The target is a DUF1364 family protein, possibly a single domain of it, and the binder is a 123-residue nanobody.

Target sequence: MMLKAPVYRSSRWLAAVRSLECCVMCGRYGVQAAHRNEGKGMARKVDDCLTAALCPDCHREIDNGHGLTREERRQRMDAAIIETIAQLARRGLIRVE

Starting nanobody: QLQLVETGGGLVKPGGSLRLSCVVSGFTLSFFFLAWVRQAPGKELEWVSSIDGLGGKTYYEDSVKGRFTISTDNAKNTLYLQMSSLKPEDTAVYYCARGWDSGVHDLSLLEHWGQGTQVTVSS

Here is the predicted structure of the unmutated complex.
């Protein structure tokens, strides 16, 4: 029976995201690994690979910003995750073996 | 570091055209709203146009609709304002700005600004 795939969890992935130094949106130094907000469950786990390197201010705006609609916030988060993955790959922090 | 730099201003006759450019650095423009705002001599700042850097939705002040076109080239980190059918009342310093909001209702929501470029429309 296929209920759900396991959640990808990796403290090493999150550490790699934090090591990118600069926010993928605004360029400010100092980032968090911001998980994709599903908007569903308070206890719902999101794959650690679906994270973006965001400074606290951009993270707050994406989660709760009043200037953006929910759809606009989701689109920006998804684009930031894609850019974060690209930066990890370019720096050799992730690779295919 | 973070910079927005406007170019492309100049002197043009009524009915003419100009394209303004705003080259950005230090941030990824596709995550923000980008705006053009102008200030005519002796007047307050006036919002002109904005674009959602993600998805490309555009907004225009009524007096410029149909004459001005805002756009971005993400590969060049550049915001544009194509101005046509220019009128003397379009004479102003034009600024580009970045924010999380279009700025159409409150310019103070635009948080980083360029130095401006002069556009003069005169016979």
């Amino acid at each position: 029976m296929m209920l759900k795939a396991p959640v990808y969890r990796s403290s090493r992935w999150l550490a790699a995201v934090r090591s990118l130094e600069c926010c993928v949106m605004c360029g400010r130094y100092g980032v968090q690994a911001a998980h994709r907000n599903e908007g569903k469950g308070m206890a719902r786990k999101v794959d650690d690979c679906l994270t973006a390197a965001l400074c606290p201010d951009c993270h707050r705006e994406i989660d709760n910003g009043h200037g953006l609609t929910r759809e606009e916030r989701r689109q920006r988060m998804d684009a930031a995750i894609i850019e974060t993955i690209a930066q990890l790959a370019r720096r050799g922090l992730i690779r295919v073996e | 570091q973070l910079q927005l730099v406007e170019t492309g201003g100049g002197l043009v006759k009524p009915g003419g055209s100009l394209r303004l450019s705003c080259v950005v650095s230090g941030f990824t423009l596709s995550f923000f709203f980008l705006a053009w705002v102008r200030q005519a001599p002796g007047k307050e700042l006036e919002w002109v146009s904005s674009i959602d850097g993600l998805g490309g939705k555009t907004y225009y002040e009524d007096s410029v609709k149909g004459r001005f076109t805002i756009s971005t080239d993400n590969a060049k980190n550049t915001l544009y304002l194509q101005m046509s059918s220019l009128k003397p009342e379009d004479t102003a310093v034009y600024y580009c700005a970045r924010g999380w909001d279009s700025g159409v209702h409150d310019l103070s929501l635009l948080e980083h600004w360029g130095q401006g470029t002069q556009v003069t429309v005169s016979s």

The site combines target loop residues V24 to G27, G67 and L68 with helical residues C58, E61, I62, E72, Q75, R76, A79 and A80. Numbering is sequential along each chain, not an antibody scheme, and mutations always belong to the binder. Every structure here, and every gain or loss in binding, is computed rather than measured. Each variant is built on and compared with the working design, the best so far.

## F33L/R98K

Problem: Binder F33 in CDR1 rests on target L68 and E72, while R98 in CDR3 grazes target C26. Is F33L/R98K worse at binding than the starting design?

Solution: Yes, it is predicted to be far worse, with no reliable pose. Leucine may cover less surface than the ring, but the two mutations cannot be judged separately.

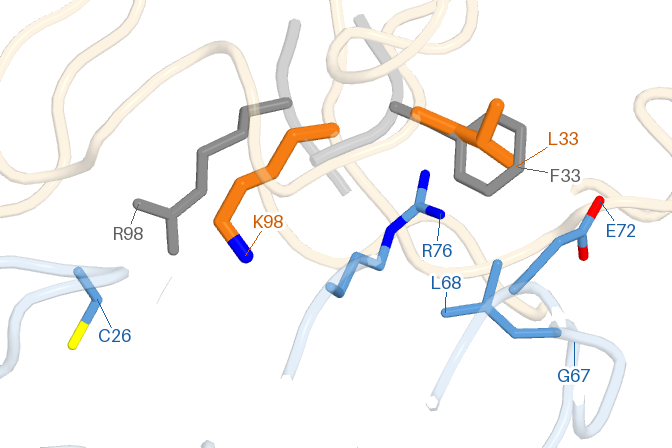
F33L/R98K near target C26, L68 and E72, with old side chains gray, new ones orange and target residues blue. Dashes in these pictures mark polar contacts in a single prediction; only those that persist from model to model count as bonds in the text.

## T28N

Problem: Binder T28 in CDR1 hydrogen-bonds to the backbone of target V24 and pairs backbone to backbone with M25. I'm considering ordering T28N: does it bind better or worse?

Solution: Better; predicted binding improves, and this becomes the working design. N28 keeps the backbone bond with target M25 but loses the bond to V24, so the contacts do not explain the gain.

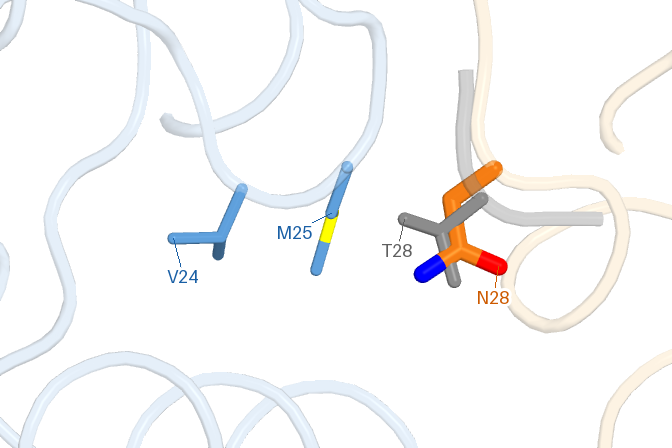
T28N beside target V24 and M25.

## F31M

Problem: Binder F31 in CDR1 lies against target M25, R76, A79 and A80, and its backbone hydrogen-bonds to R76. What is the effect of F31M?

Solution: Negative, and strongly so in the prediction. Methionine keeps the hydrogen bond and most of the packing, and binder N28 gains contact with target M25, but packing on R76 disappears. A flat ring probably suits that arginine better than a flexible chain.

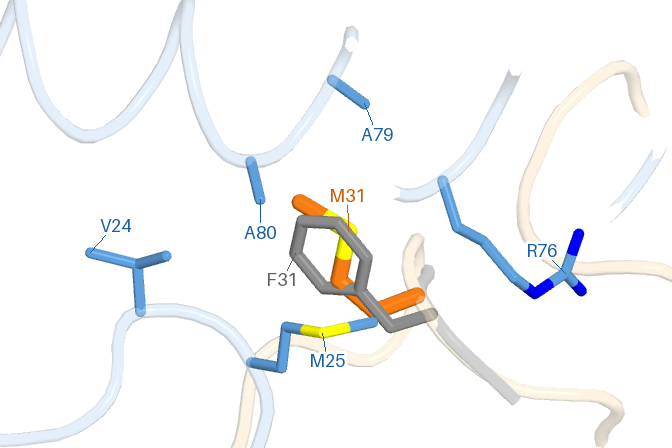
F31M among target M25, R76, A79 and A80.

## G26Q/W100F

Problem: Binder G26 in CDR1 brushes target C26 and G27, and W100 in CDR3 nestles against target C58, E61, I62 and L68. Is G26Q/W100F worse than the working design?

Solution: Yes, computed binding is much worse, and no dependable complex emerges. Phenylalanine may be too small to replace tryptophan here, though the glutamine could also contribute.

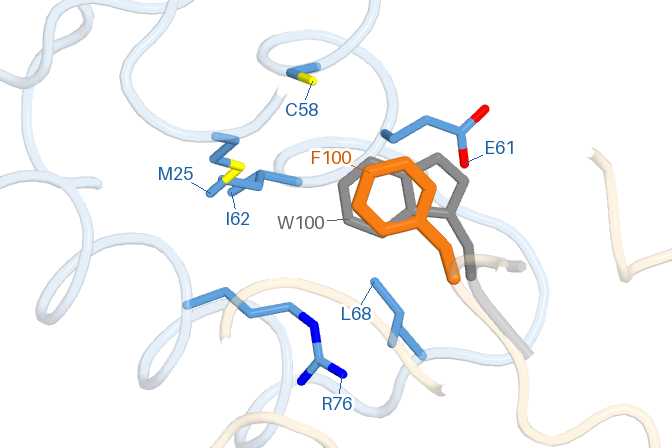
W100F with target C58, E61, I62 and L68.

## F31E/D101N

Problem: Binder F31 covers target M25, R76, A79 and A80, while D101 in CDR3 just reaches target G67. If I order F31E/D101N, should I expect better or worse binding?

Solution: Worse; predicted binding drops sharply, leaving the pose uncertain. Despite the nearby arginine, burying glutamate on a largely nonpolar patch is probably costly. The share of D101N is unknown.

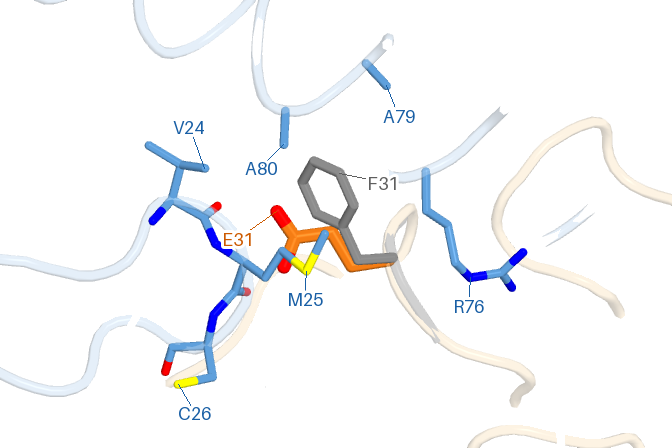
F31E laid onto the earlier design's pose, near target M25, R76, A79 and A80.

## N28W

Problem: Binder N28 shares a backbone hydrogen bond with target M25. What effect does N28W have on binding?

Solution: A large negative one is predicted, and the nanobody has no convincing placement. Although the bond uses only backbone atoms, a bulky indole may keep the loop from approaching closely enough.

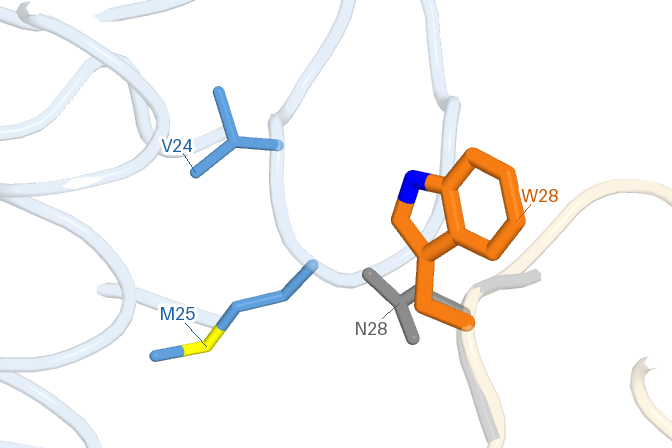
N28W beside target V24 and M25.

## W100R

Problem: Binder W100 sits against target C58, E61, I62 and L68. Does W100R bind less well than the working design?

Solution: Yes, far less well in the model. Arginine packs only on target E61, and binder F31 loses its backbone bond to target R76. A positive charge near glutamate apparently cannot replace the indole's hydrophobic contact.

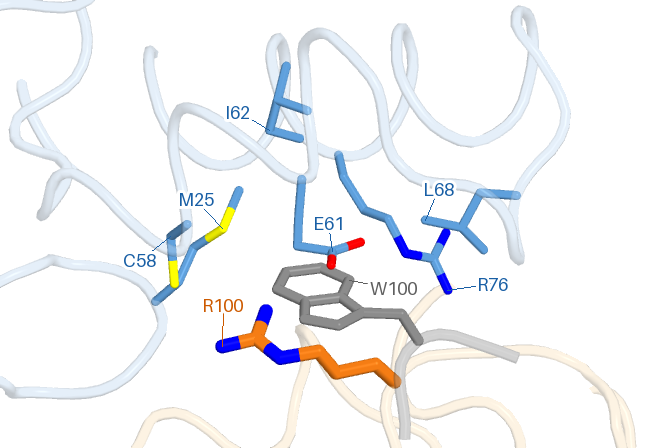
W100R among target C58, E61, I62 and L68.

## F31L/F33S

Problem: Binder F31 contacts target M25, R76, A79 and A80, and F33 contacts target L68 and E72. Before I order F31L/F33S, is it better or worse?

Solution: Worse; expected binding falls steeply, with no trustworthy pose. Removing both rings probably strips CDR1 of much of its packing surface.

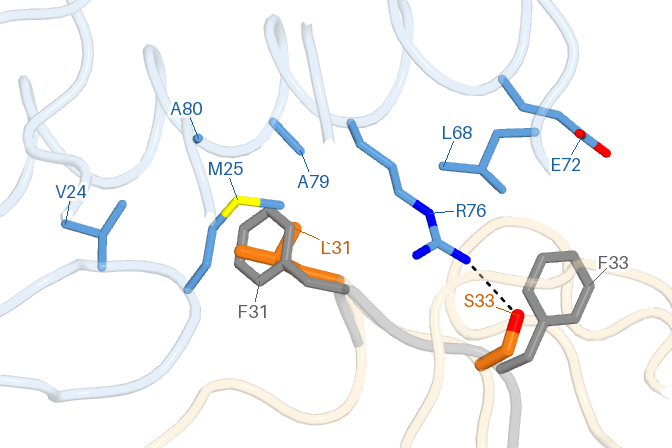
F31L/F33S with target M25, L68, E72 and R76.

## D52I/W100L

Problem: Binder D52 in CDR2 forms a salt bridge with target R76, close to the like-charged E72, and W100 covers the patch around target I62. How does D52I/W100L affect binding?

Solution: Very negatively, by prediction, and the binding geometry is unresolved. Isoleucine cannot form the salt bridge and leucine is much smaller than tryptophan, so either could be responsible.

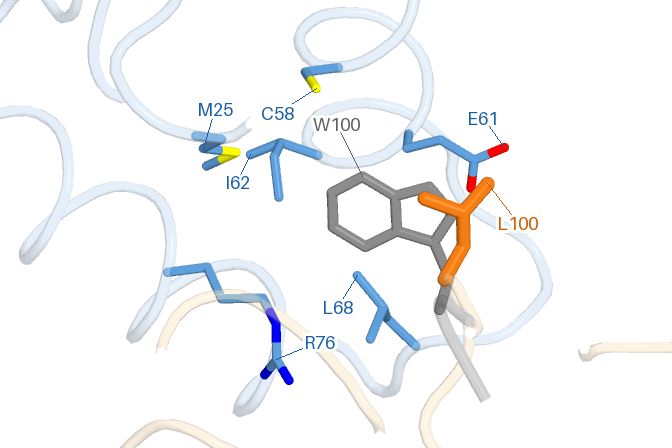
W100L laid onto the earlier design's pose, near target C58, E61, I62 and L68.

## G26P/S102N

Problem: Binder G26 lightly touches target C26 and G27, while S102 in CDR3 has no lasting target contact. Is G26P/S102N worse than the working design?

Solution: No, it is predicted to be better, and both mutations are carried forward. P26 packs against target G27, while N102 still has no steady partner. Proline may add contact and stiffen CDR1, but neither mutation is tested alone.

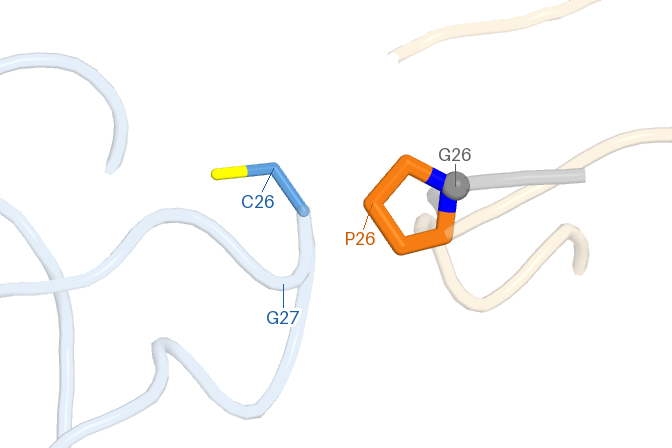
G26P beside target C26 and G27.

## F31N/D101R

Problem: Binder F31 spans target M25, R76, A79 and A80, and D101 skims target G67. I'm weighing an order of F31N/D101R: does it bind better or worse?

Solution: Worse; modelled binding drops greatly, and no clear pose results. Small, polar asparagine seems a poor substitute for the ring, though the long arginine may also interfere.

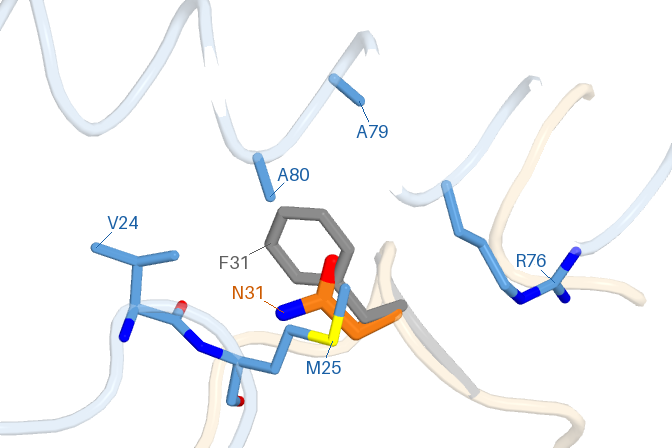
F31N laid onto the earlier design's pose, near target M25, R76, A79 and A80.

## W100R on the P26/N102 background

Problem: Binder W100 still meets target C58, E61, I62 and L68 in the updated working design. What is the effect of W100R now?

Solution: Negative, by a wide computed margin. This time the nanobody cannot be placed reliably, again suggesting that the patch needs a broad hydrophobic side chain.

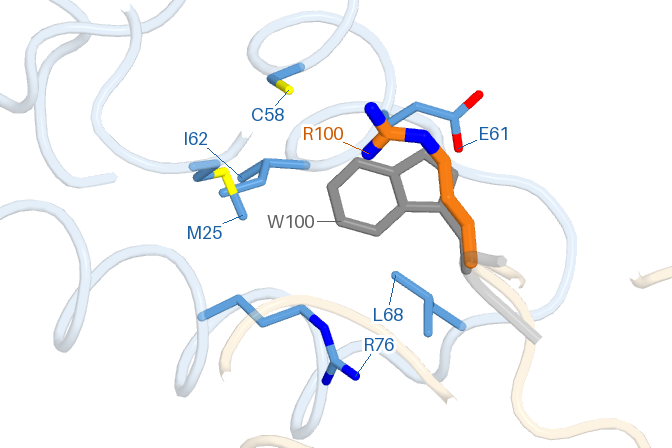
W100R with target C58, E61, I62 and L68.

## L54V/W100R

Problem: Binder L54 in CDR2 leans on target Q75 and R76, and W100 on the patch around target I62. Is L54V/W100R a worse binder?

Solution: Yes, much worse in the prediction, with no settled pose. W100R alone is enough for a large loss, so this says little about the shorter valine.

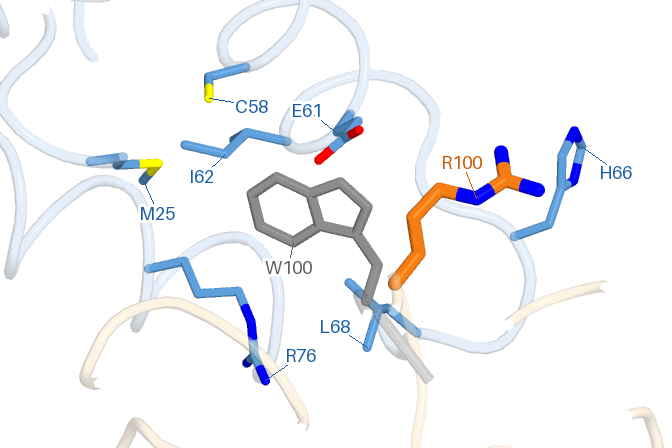
W100R near target C58, E61, I62, H66 and L68.

## F31L

Problem: Binder F31 bridges target M25 and the helix bearing R76, A79 and A80. Would an order of F31L bring better or worse binding?

Solution: Worse; predicted binding falls a long way, and the pose is doubtful. Leucine, like methionine, is hydrophobic, so the position seems to need the ring's size and flat shape as well.

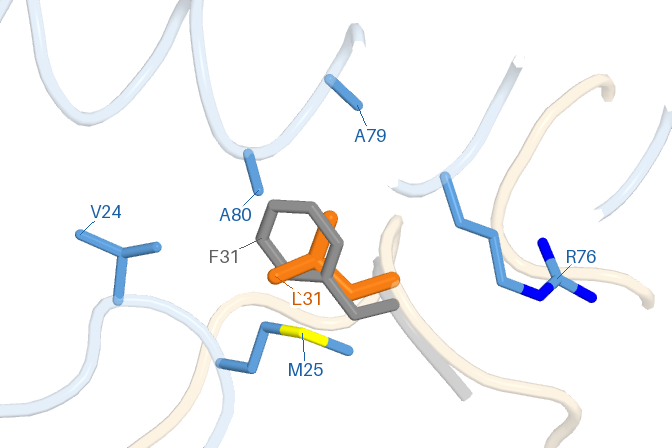
F31L among target M25, R76, A79 and A80.

## F31L/W100F

Problem: Binder F31 occupies the surface around target M25 and A79, and W100 that around target I62 and L68. What does F31L/W100F do to binding?

Solution: The computed effect is strongly negative, with no credible complex. F31L is already damaging alone, so the cost of phenylalanine at position 100 remains unknown.

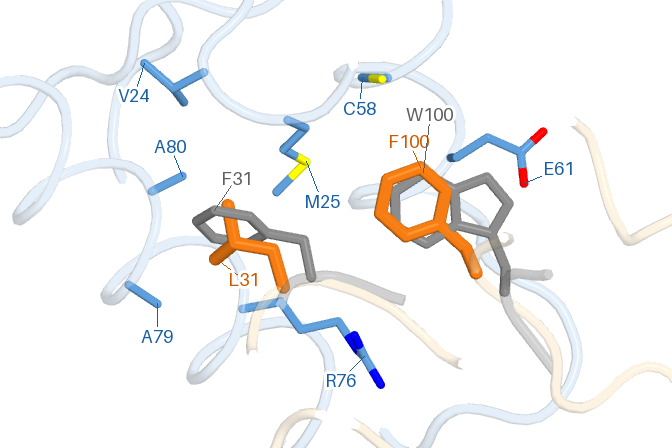
F31L/W100F with target M25, C58, E61, R76 and A79.

## S30M/D101T

Problem: Binder S30 in CDR1 makes no consistent target contact, and D101 only grazes target G67. Is S30M/D101T worse than the working design?

Solution: No, predicted binding is better, and both mutations join the working design. M30 brushes target A79, and T101 packs against target G67. Uncharged threonine may sit against that loop more easily than aspartate, though the gain could come from either mutation.

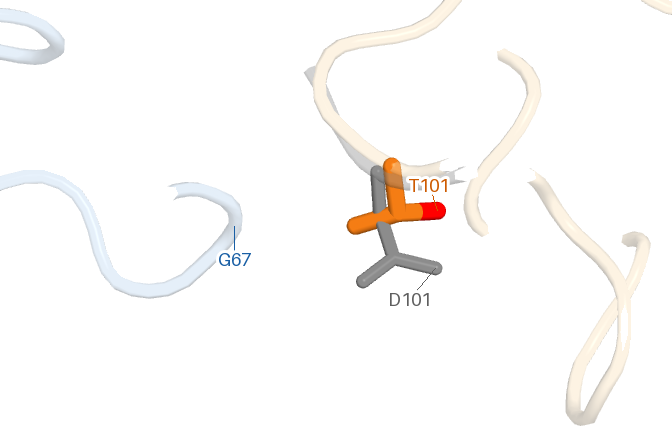
D101T beside target G67.

## F32D/F33W

Problem: In CDR1, binder F32 lies on target M25 and C26, and F33 on target L68 and E72. I'm thinking of ordering F32D/F33W: better or worse?

Solution: Worse; expected binding drops heavily, and the arrangement is uncertain. Aspartate would put a charge against nonpolar, sulfur-containing side chains, while tryptophan may crowd its neighbours. Either could explain the loss.

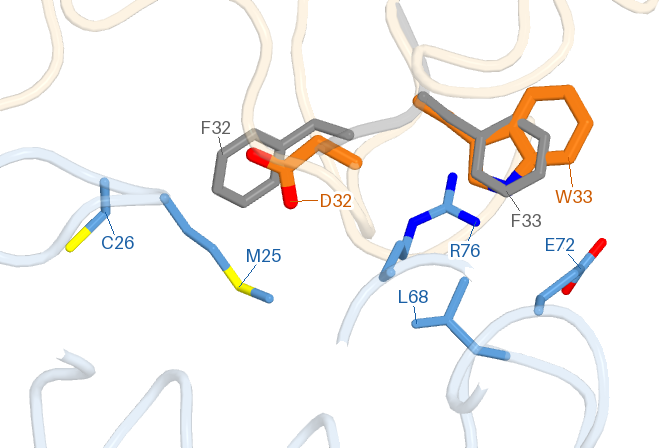
F32D/F33W laid onto the earlier design's pose, near target M25, C26, L68 and E72.

## P26G/W100R

Problem: Binder P26 rests on target G27, and W100 on target C58, E61, I62 and L68. What is the effect of P26G/W100R?

Solution: Negative, with a large predicted loss. Glycine only skims target C26 and G27, arginine retains just E61, and binder F31 loses its backbone bond to target R76. This echoes W100R alone, which probably accounts for much of the damage.

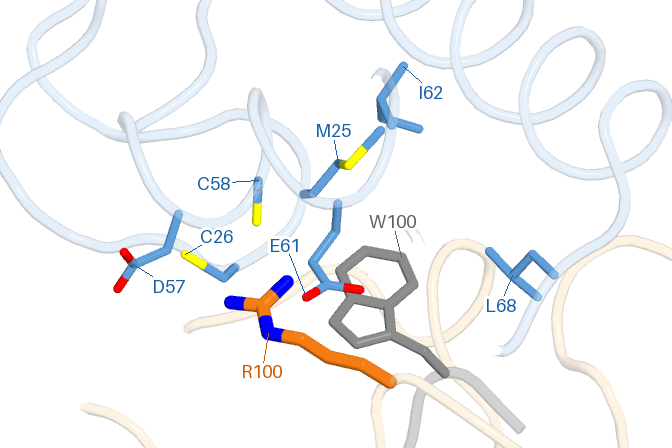
W100R near target D57, C58, E61, I62 and L68.

## N28M/D52Q

Problem: Binder N28 bonds to the backbone of target M25, and D52 pairs with target R76 near E72. Is N28M/D52Q worse at binding?

Solution: Yes, far worse by computation. M28 keeps the backbone bond and reaches target E83, while Q52 trades the salt bridge for a hydrogen bond to target E72. Binder F33 also loses target L68, and binder W100 loses target I62. The salt bridge may help seat these rings, although N28M could share the blame.

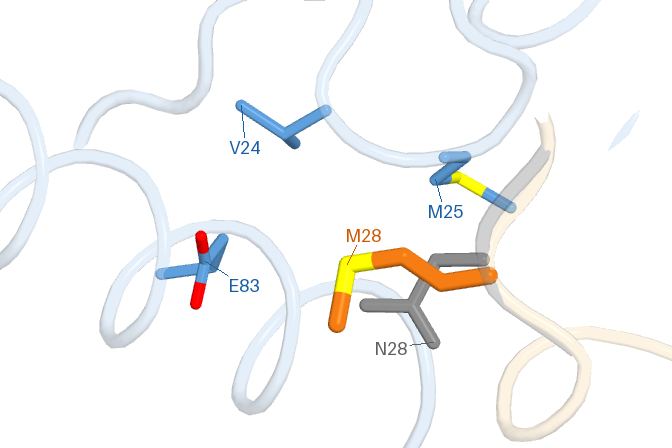
N28M with target V24, M25 and E83.

## What this target wants

The best design carries G26P/T28N/S30M/D101T/S102N. It is predicted to bind far better than the starting nanobody, with a confidently modelled interface.

Final sequence: QLQLVETGGGLVKPGGSLRLSCVVSPFNLMFFFLAWVRQAPGKELEWVSSIDGLGGKTYYEDSVKGRFTISTDNAKNTLYLQMSSLKPEDTAVYYCARGWTNGVHDLSLLEHWGQGTQVTVSS

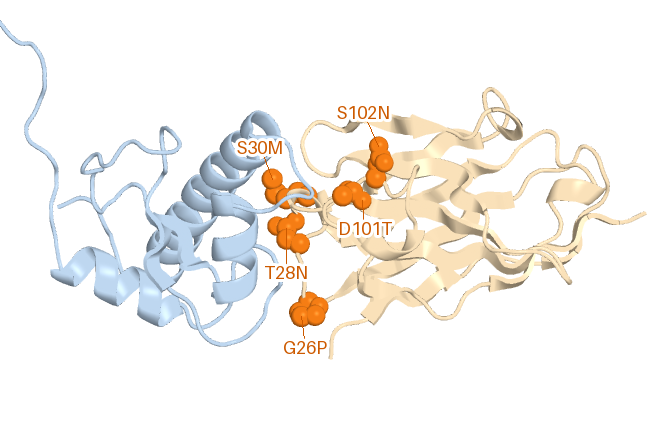
The final complex, with the target pale blue, the binder pale orange and side chains that differ from the start as orange spheres.

The predictions favor keeping large aromatic side chains at the core: binder F31 between target M25 and the R76 helix, and binder W100 against target C58, E61, I62 and L68. Methionine or leucine at 31 and arginine at 100 each cause a large predicted loss alone.

On evidence from paired mutations only, they also favor binder F32 on target M25 and C26, binder F33 on target L68 and E72, and an acidic binder D52 opposite target R76. Binder L54 adds packing on target Q75 and R76, though its importance is unresolved.

The predicted gains come around this core, from asparagine at binder position 28 and from the pairs P26/N102 and M30/T101. The predictions argue against shrinking the core rings, replacing them with polar or charged groups, giving up the salt bridge, or placing tryptophan at 28.